# Designing a nanobody against a plant HSF-type DNA-binding domain

The target is an HSF-type DNA-binding domain-containing protein from the Brassicaceae, and the sequence used here may be just one domain of it. The site is a largely helical surface that also takes in the N-terminal segment and a loop between helices.

Target sequence: MLQFNSDLYGVLEDPSLESIISWSKSNKSFVIWDPKELIDRGILAQYCYQDLPMLFRFLRLHGFTKVKGSRHLEFGHKKYFARGHPELMEKLQLEVAEKIKKKA

Starting nanobody: QVQLVESGGGLVQAGDSLRLSCAASGLLSSFNSVGWFRQAPGREREFVASINVSSGKTYGTDSVKGRFAISRDNAKNTMYLQMNSLKPEDTAVYYCAAKRLDLLGNTTPYWGQGTQVTVSS

In silico complex, binder last:
């Protein structure tokens, strides 16, 4: 099983995609620079996230929020998503599982 | 339990065409995405092309754009990769893939065993 947050992290670590999607300067958020190209090149389609509304729904489900005050399309996670810290993804997955439990 | 079986690989010369087929034991229409990946020796498996099952929209990596075309035949439950103007750089094992997306956005991939494509200059 490929995890949503692991796939996102892998995309952000690909330097060939920096003009389309990349880590922000804070290293705790990421920016979608070219949403059209992100979709059209099939960058996300290889992970089944084939349009932006679907991507945004999964970002929100996983606790990502749009960065307040940013003039860019920028998303962060307040606890468990940072460049150089891929080990945080396990904690993020546990948080999502617990969120789903509460709704049940 | 989906089995995917690729066929149509072989040894060809640069500029030739090949058509890969992928037969599936379960309905390809039950997946969110179906497609092709490839892996050359000493390199990571890379995305080649895919079909979004619900929309029918196709995607392809830049290095094959305009040369490779992905399609599927629902009646035969088969997916195809038409590869034209083949280059030595296209030499790889080609894998058929089907992927199912869950409600959390996690992906379960199903892989075929692969078919070798070798392009000589």
């Amino acid at each position: 099983m490929l995890q949503f947050n692991s796939d996102l992290y892998g995309v952000l670590e690909d330097p060939s995609l920096e003009s389309i999607i990349s880590w922000s300067k804070s290293n705790k958020s990421f920016v979608i620079w070219d949403p059209k190209e992100l979709i059209d090149r099939g960058i996300l389609a290889q992970y089944c996230y084939q349009d932006l509304p679907m991507l945004f729904r999964f970002l929100r489900l996983h606790g990502f929020t749009k960065v307040k005050g940013s003039r860019h399309l920028e998303f962060g996670h307040k606890k468990y998503f940072a460049r150089g810290h891929p080990e945080l993804m396990e904690k993020l997955q546990l948080e999502v599982a617990e969120k789903i439990k509460k709704k049940a | 339990q989906v089995q995917l079986v690729e066929s149509g690989g072989g040894l060809v010369q640069a500029g030739d065409s090949l058509r890969l087929s992928c037969a599936a034991s379960g309905l390809l229409s039950s997946f969110n995405s179906v497609g092709w990946f490839r892996q050359a020796p000493g390199r990571e498996r890379e995305f080649v092309a895919s079909i979004n099952v619900s929309s029918g929209k196709t995607y392809g990596t830049d290095s094959v754009k305009g040369r490779f075309a992905i399609s599927r035949d629902n009646a035969k439950n088969t997916m195809y990769l038409q590869m034209n103007s083949l280059k030595p750089e296209d030499t790889a094992v080609y894998y058929c893939a089907a992927k199912r997306l869950d409600l959390l956005g996690n992906t379960t991939p199903y892989w075929g065993q692969g078919t070798q494509v070798t392009v000589s200059s």

Both chains are numbered sequentially, without an antibody numbering scheme. Every structure and every effect on binding below is a model's prediction, a presumably reasonable guess rather than a measurement. Each mutant is compared with the parent sequence, meaning the best design up to that point.

## 1. P109Y

The CDR3 swap P109Y is predicted to bind much worse. Binder P109 rests against target L2, whereas the tyrosine mutant cannot be placed reliably on the target. In this sequence, the proline may help hold the loop in shape.

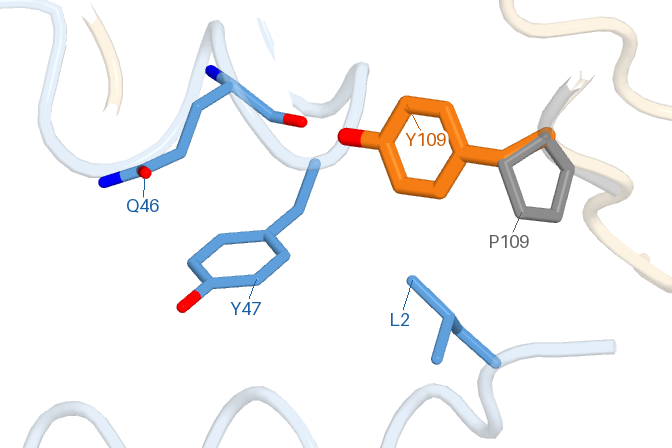
P109Y overlaid on the parent's pose near target L2, Q46 and Y47, with the old side chain gray, the new one orange and target residues blue. The close-ups each come from a single predicted structure, whose polar contacts are dashed; some don't hold up in repeat predictions, and the text doesn't count them.

## 2. N52F/K99M

N52F/K99M is computed to be favorable and becomes the parent sequence. In CDR2, binder N52 touches only target Q50, while phenylalanine also covers A45, C48 and Y49. In CDR3, methionine gives up the lysine's hydrogen bond to the target Q46 backbone but stays against C48. Both swaps bring nonpolar surface to a fairly hydrophobic patch, a plausible source of the gain, though their shares cannot be separated.

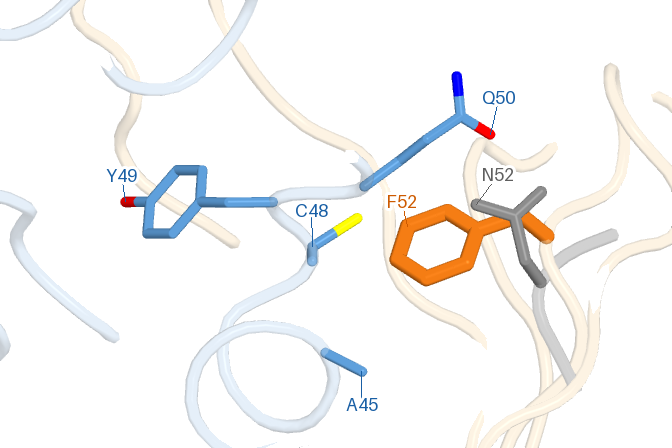
N52F beside target A45, C48, Y49 and Q50.

## 3. G105F

G105F is expected to hurt badly. The backbone of binder G105, in CDR3, hydrogen-bonds to target Y49, and the mutant has no dependable binding mode. Glycine permits a close approach and unusual backbone angles, either of which a side chain could prevent.

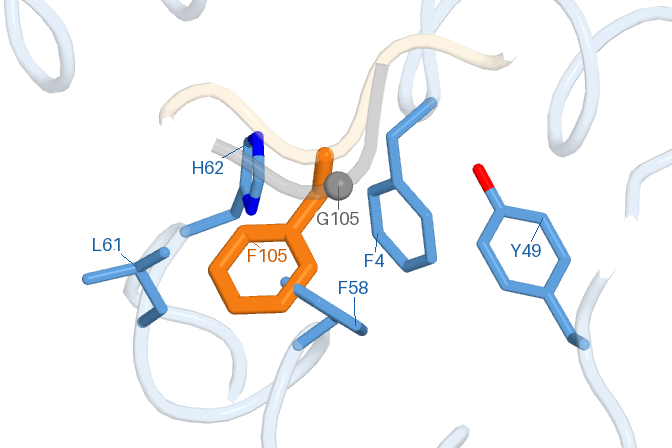
G105F overlaid on the parent's pose among target F4, Y49, F58, L61 and H62.

## 4. N32Y/N106W/T107A/P109M

The combination N32Y/N106W/T107A/P109M is computed to be strongly unfavorable. In the parent, binder N32 in CDR1 meets target C48, N106 meets target Q3, and P109 only grazes target M1. Binder T107 ties CDR3 to the backbones of target L2 and Y47. Alanine removes its hydroxyl while bulky rings arrive elsewhere, but with no credible complex the cause stays open.

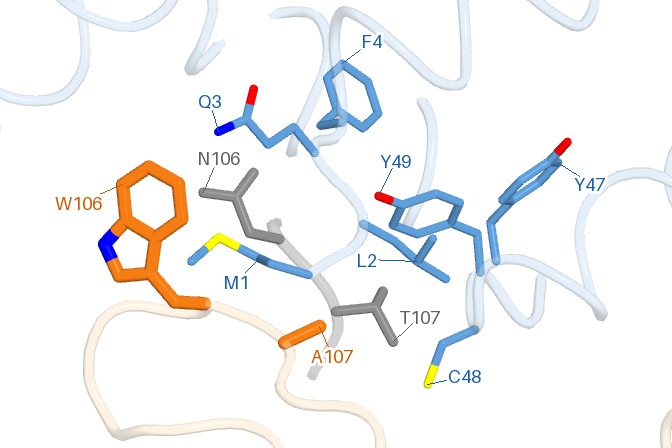
T107A and N106W overlaid on the parent's pose near target L2, Q3, F4 and Y47.

## 5. V34L/F52N/L103D/N106Y

V34L/F52N/L103D/N106Y is predicted to bind worse. Binder N52 hydrogen-bonds to target Q50 but abandons A45, C48 and Y49. Binder Y106 leaves target Q3 and merely brushes H62, and binder T107 loses its backbone bond to target L2. Neither L34 nor D103 of the binder engages the target steadily. The thinner interface probably accounts for the decline.

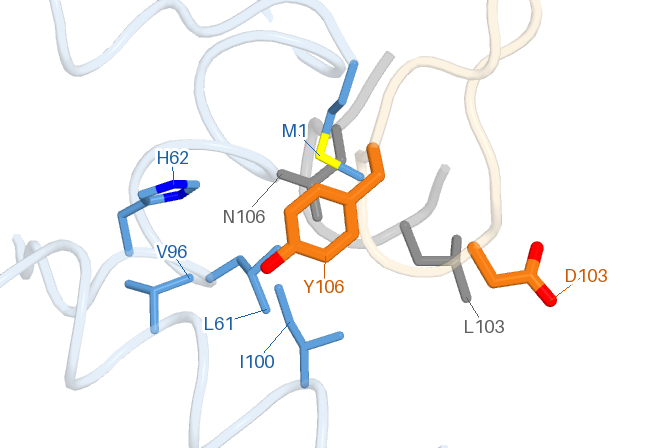
N106Y and L103D near target M1, L61, H62, V96 and I100, with the parent overlaid on the mutant's pose.

## 6. L104R/T107I

Together, L104R/T107I are expected to hurt severely. Binder L104 lies against target V96, A97 and I100, with its backbone bonded to H62. Arginine brings charge to this nonpolar patch, and isoleucine removes the hydroxyl of binder T107 near the target Y47 backbone. Either could explain why the model finds no convincing arrangement.

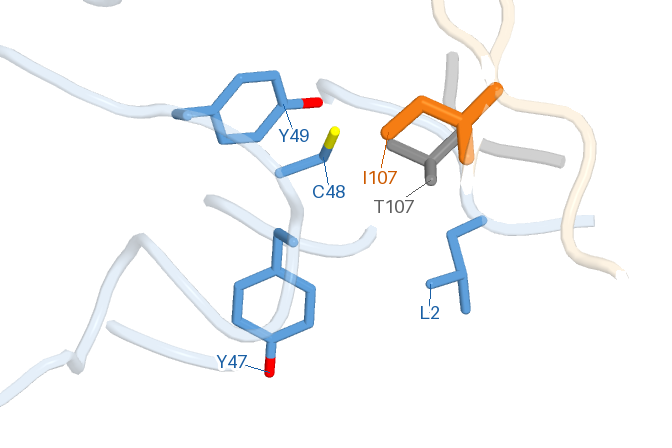
T107I overlaid on the parent's pose beside target L2, Y47, C48 and Y49.

## 7. F52L

F52L is predicted to bind far worse. Leucine keeps target C48 and Q50 but no longer reaches A45 or Y49, and binder Y59 loses target I39. Hydrophobicity alone appears insufficient here: leucine neither covers the ring's area nor offers a polar group to target Q50.

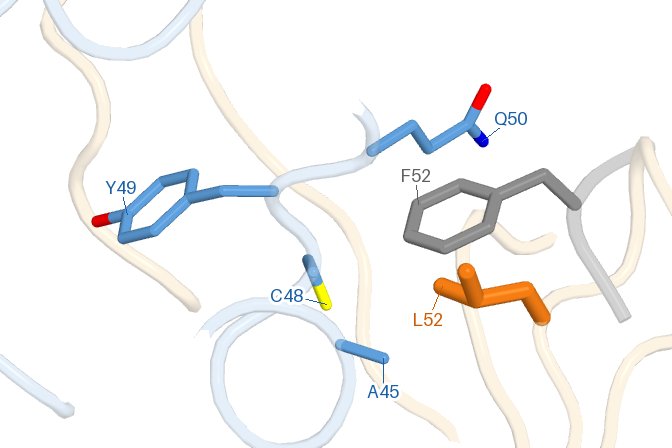
F52L beside target A45, C48, Y49 and Q50.

## 8. D102S

The single swap D102S is computed to be highly unfavorable. Binder D102 makes only a glancing contact with target F58, yet the mutant's placement becomes uncertain. The contacts do not explain this, although the aspartate may support the shape of CDR3.

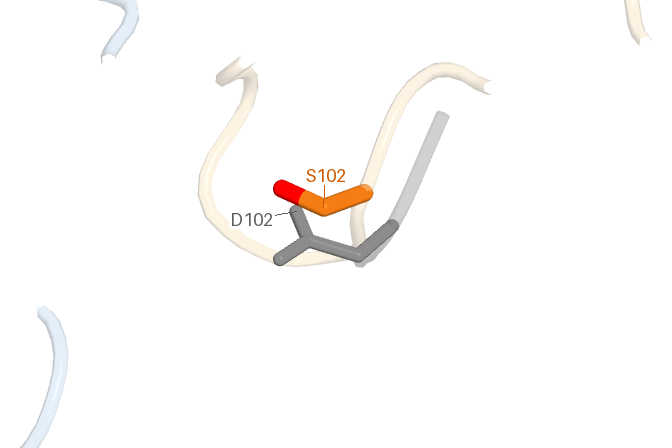
D102S overlaid on the parent's pose, with no target residue near enough to draw.

## 9. S33L/S54L/S55T/L104F

S33L/S54L/S55T/L104F is expected to hurt greatly. Binder S33 skims target C48, while S54 and S55 in CDR2 sit by target Q50, to which S55 hydrogen-bonds. Binder L104 rests on the target's C-terminal helix. All four side chains grow, so crowding is possible, but without a trustworthy pose no one swap can be blamed.

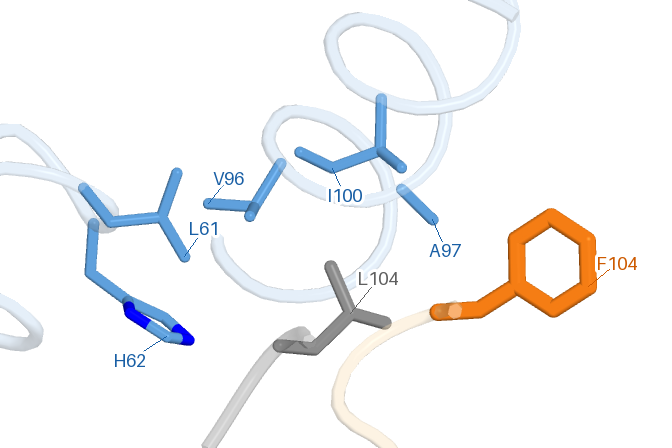
L104F overlaid on the parent's pose near target L61, H62, V96, A97 and I100.

## 10. F52P/Y59M/L103F/L104P

F52P/Y59M/L103F/L104P is predicted to bind worse. The nanobody docks differently, with binder P52 against target D51 and F103 finding no steady partner. Binder M59 touches only target Q50, whereas the tyrosine spans I39, D40, G42 and A45. Binder P104 contacts target L61 and I100 but loses the backbone bond to H62, perhaps because proline has no amide hydrogen.

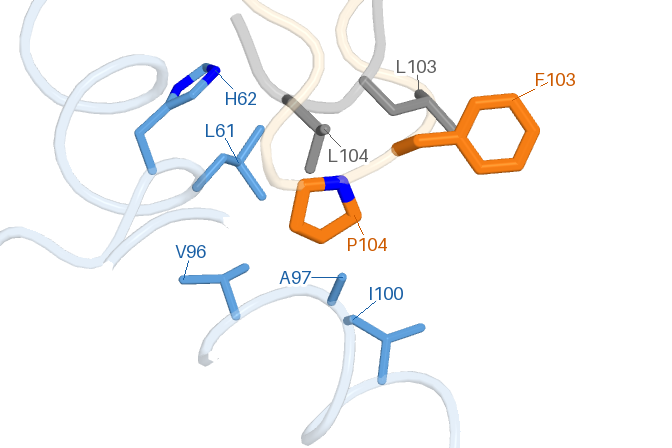
L104P and L103F near target L61, H62, V96, A97 and I100.

## 11. N32F/S55Y/L103I/G105V

The mutant N32F/S55Y/L103I/G105V is computed to be very unfavorable. No reliable complex emerges to replace the contacts of binder N32 with target C48, S55 with target Q50, and G105 with target Y49. Losing the glycine is a reasonable suspect, given mutant 3, though the other swaps may contribute.

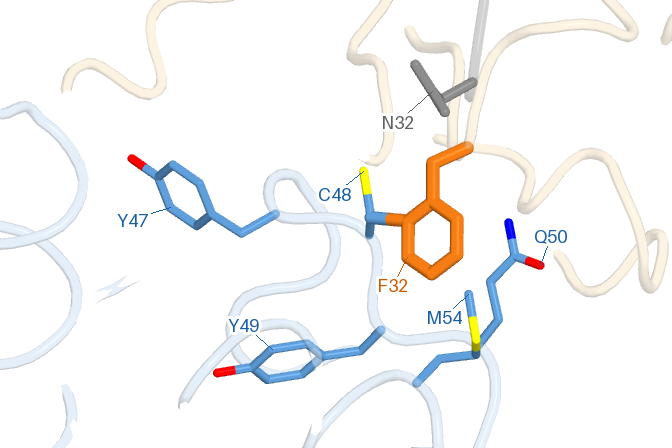
N32F beside target Y47, C48, Y49, Q50 and M54.

## 12. S54N/T107Q

With S54N/T107Q, the nanobody is predicted to bind much worse. Binder S54 has little contact with target Q50, while T107 nestles against target L2 and C48 and bonds to the Y47 backbone. Glutamine is polar but may be too long for that spot. The mutant's pose is too uncertain to confirm this, and S54N could also matter.

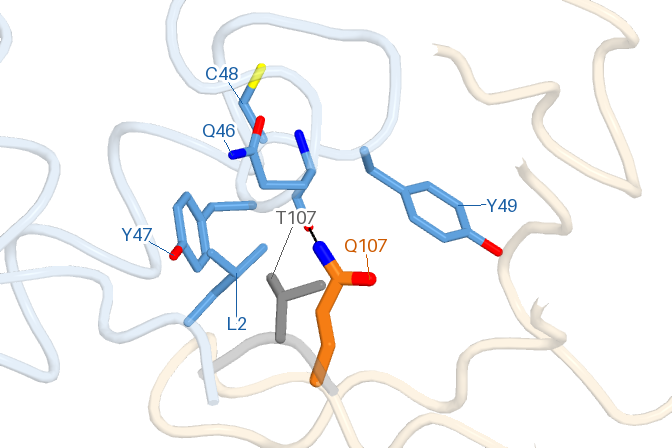
T107Q near target L2, Q46, Y47, C48 and Y49.

## 13. S33R/G105S

S33R/G105S is expected to hurt substantially. A long, charged residue replaces binder S33 near target C48, and the glycine bonded to target Y49 acquires a side chain. Again the complex is poorly defined. Even serine may be too much at binder position 105, but the arginine prevents a clean test.

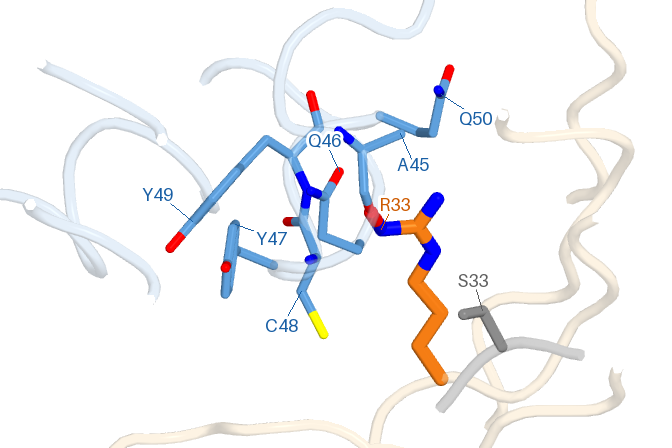
S33R near target A45, Q46, Y47, C48, Y49 and Q50.

## 14. N106L

N106L is predicted to bind better and is carried forward. Binder N106 touches only target Q3, while leucine also reaches F58 and H62. Binder P109 and W111 gain contact with target L2, though L101 loses target F58 and T107 loses its backbone bond to L2. Setting a nonpolar side chain against the target's rings probably outweighs those losses.

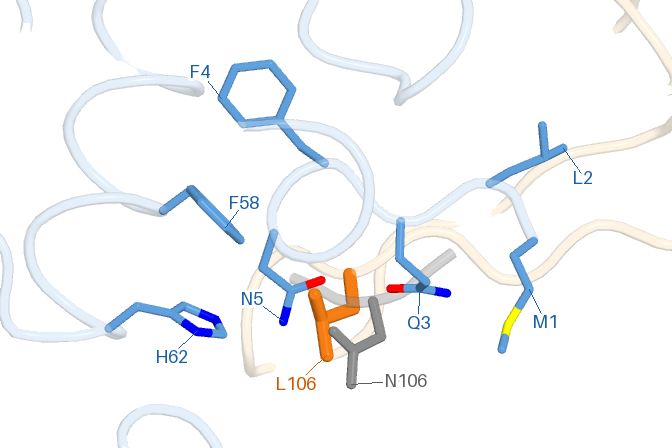
N106L among target Q3, F4, N5, F58 and H62.

## 15. S55D

S55D is computed to be favorable and joins the parent sequence. By now binder S55 only grazes target Q50. Aspartate forms a hydrogen bond to it, as does the neighboring binder S54. A carboxylate is a good acceptor for a glutamine amide, which likely explains the gain.

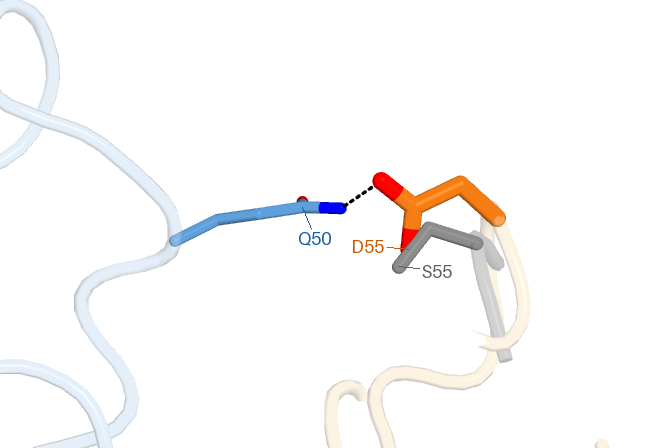
S55D beside target Q50.

## 16. F52S/L103D/L104W/P109Y

F52S/L103D/L104W/P109Y is expected to help and becomes the parent sequence. Binder W104 keeps the backbone bond to target H62 and extends from I100 to L61, K99 and K103, where a broad ring can lie along the lysines' aliphatic stems. The backbone of binder D103 bonds to target R57, and binder Y109 bonds to the backbones of target L2 and Q46. Binder S52 trades the ring's packing for a hydrogen bond to target Q50. The backbone of binder N32 also bonds to Q50, while S54 and D55 let go.

No swap can take sole credit. P109Y was predicted to hurt on its own in mutant 1, so its effect seems to depend on the surrounding sequence.

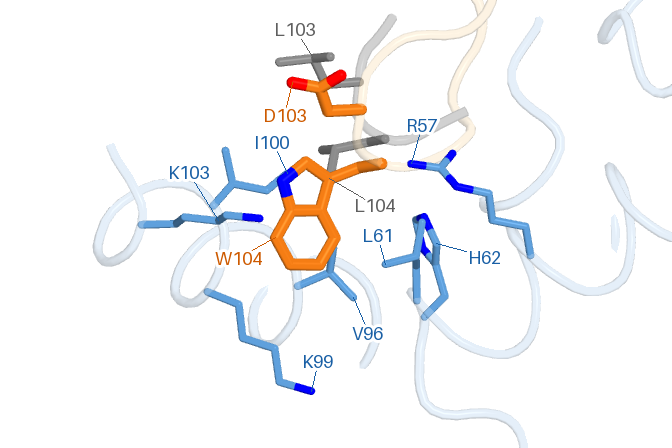
L104W and L103D near target R57, L61, H62, K99, I100 and K103.

## 17. L106V

Shortening the side chain with L106V is predicted to hurt considerably. Binder L106 contacts target Q3, N5, F58 and H62, whereas valine only brushes L2 and Q3. Binder N32 also loses target C48 and Q50, and T107 loses its backbone bond to target Q3. Valine seems too small for this position, with effects that spread across the interface.

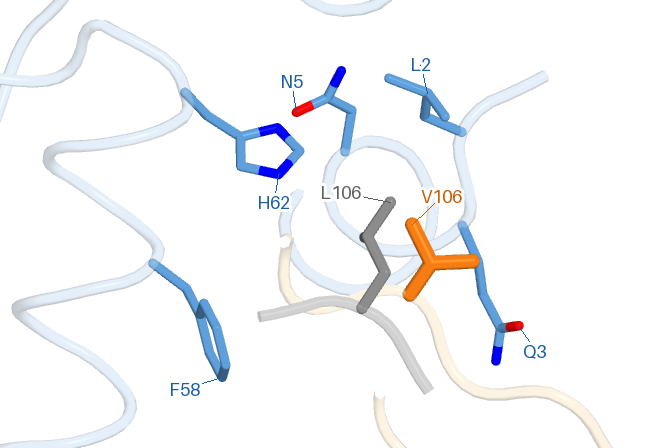
L106V near target L2, Q3, N5, F58 and H62.

## 18. W104Y/L106I

W104Y/L106I is predicted to bind about as well as the parent, which is retained. Binder Y104 keeps the backbone bond to target H62 and contact with I100 and K103, but loses L61 and K99. Binder I106 leaves the leucine's partners for target I100, while binder L101 regains target F58. The contacts do not fully explain the tie, though isoleucine, unlike valine, preserves leucine's bulk.

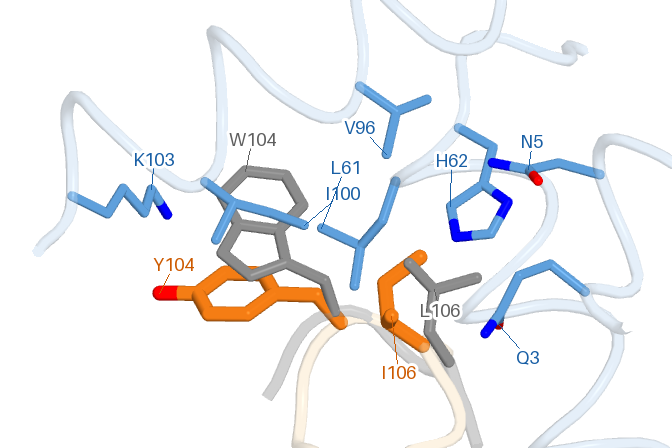
W104Y and L106I near target Q3, N5, L61, H62, I100 and K103.

## The best design

Mutant 16 is the best overall. It differs from the start by N52S/S55D/K99M/L103D/L104W/N106L/P109Y and is predicted to bind far better, with a confidently modelled interface.

Final sequence: QVQLVESGGGLVQAGDSLRLSCAASGLLSSFNSVGWFRQAPGREREFVASISVSDGKTYGTDSVKGRFAISRDNAKNTMYLQMNSLKPEDTAVYYCAAMRLDDWGLTTYYWGQGTQVTVSS

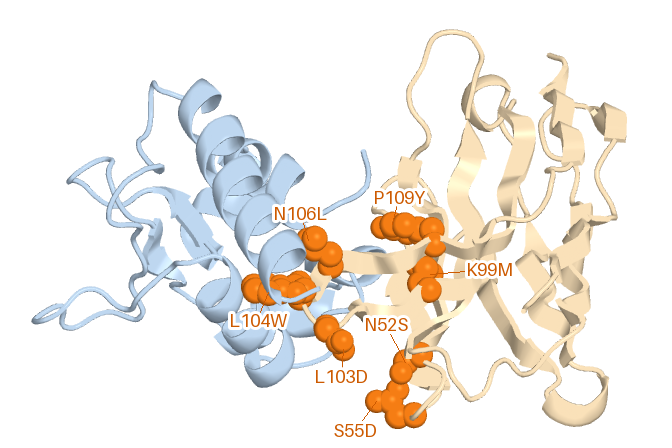
The final complex, with the target pale blue, the binder pale orange and side chains that differ from the start as orange spheres.

## What this target wants from a binder

The predictions favor an interface carried mainly by CDR3. Binder position 104 suits a large aromatic, tryptophan or perhaps tyrosine, against target I100 and K103. Position 106 suits leucine against target F58 and H62, with isoleucine tolerated alongside Y104. Nonpolar M99 and L101 cover target C48, while G105 and T107 hydrogen-bond to target Y49 and Y47, respectively. In the final sequence, binder Y109 reaches the backbones of target L2 and Q46.

Outside CDR3, binder position 52 can offer either a phenylalanine ring across target A45, C48 and Y49 or, with suitable accompanying swaps, a serine bonded to Q50. Aspartate is favored at binder position 55, although its bond to Q50 does not persist. Binder F37, F47 and Y59 supply aromatic packing around target G42, A45 and Q46, and binder D62 forms a salt bridge with target R41.

On the binder, the predictions argue against leucine at 52, valine at 106, serine at 102 and replacing G105. Every mutant that alters T107, or enlarges N32 or S33, is also computed to be unfavorable, though those swaps appear only in combinations.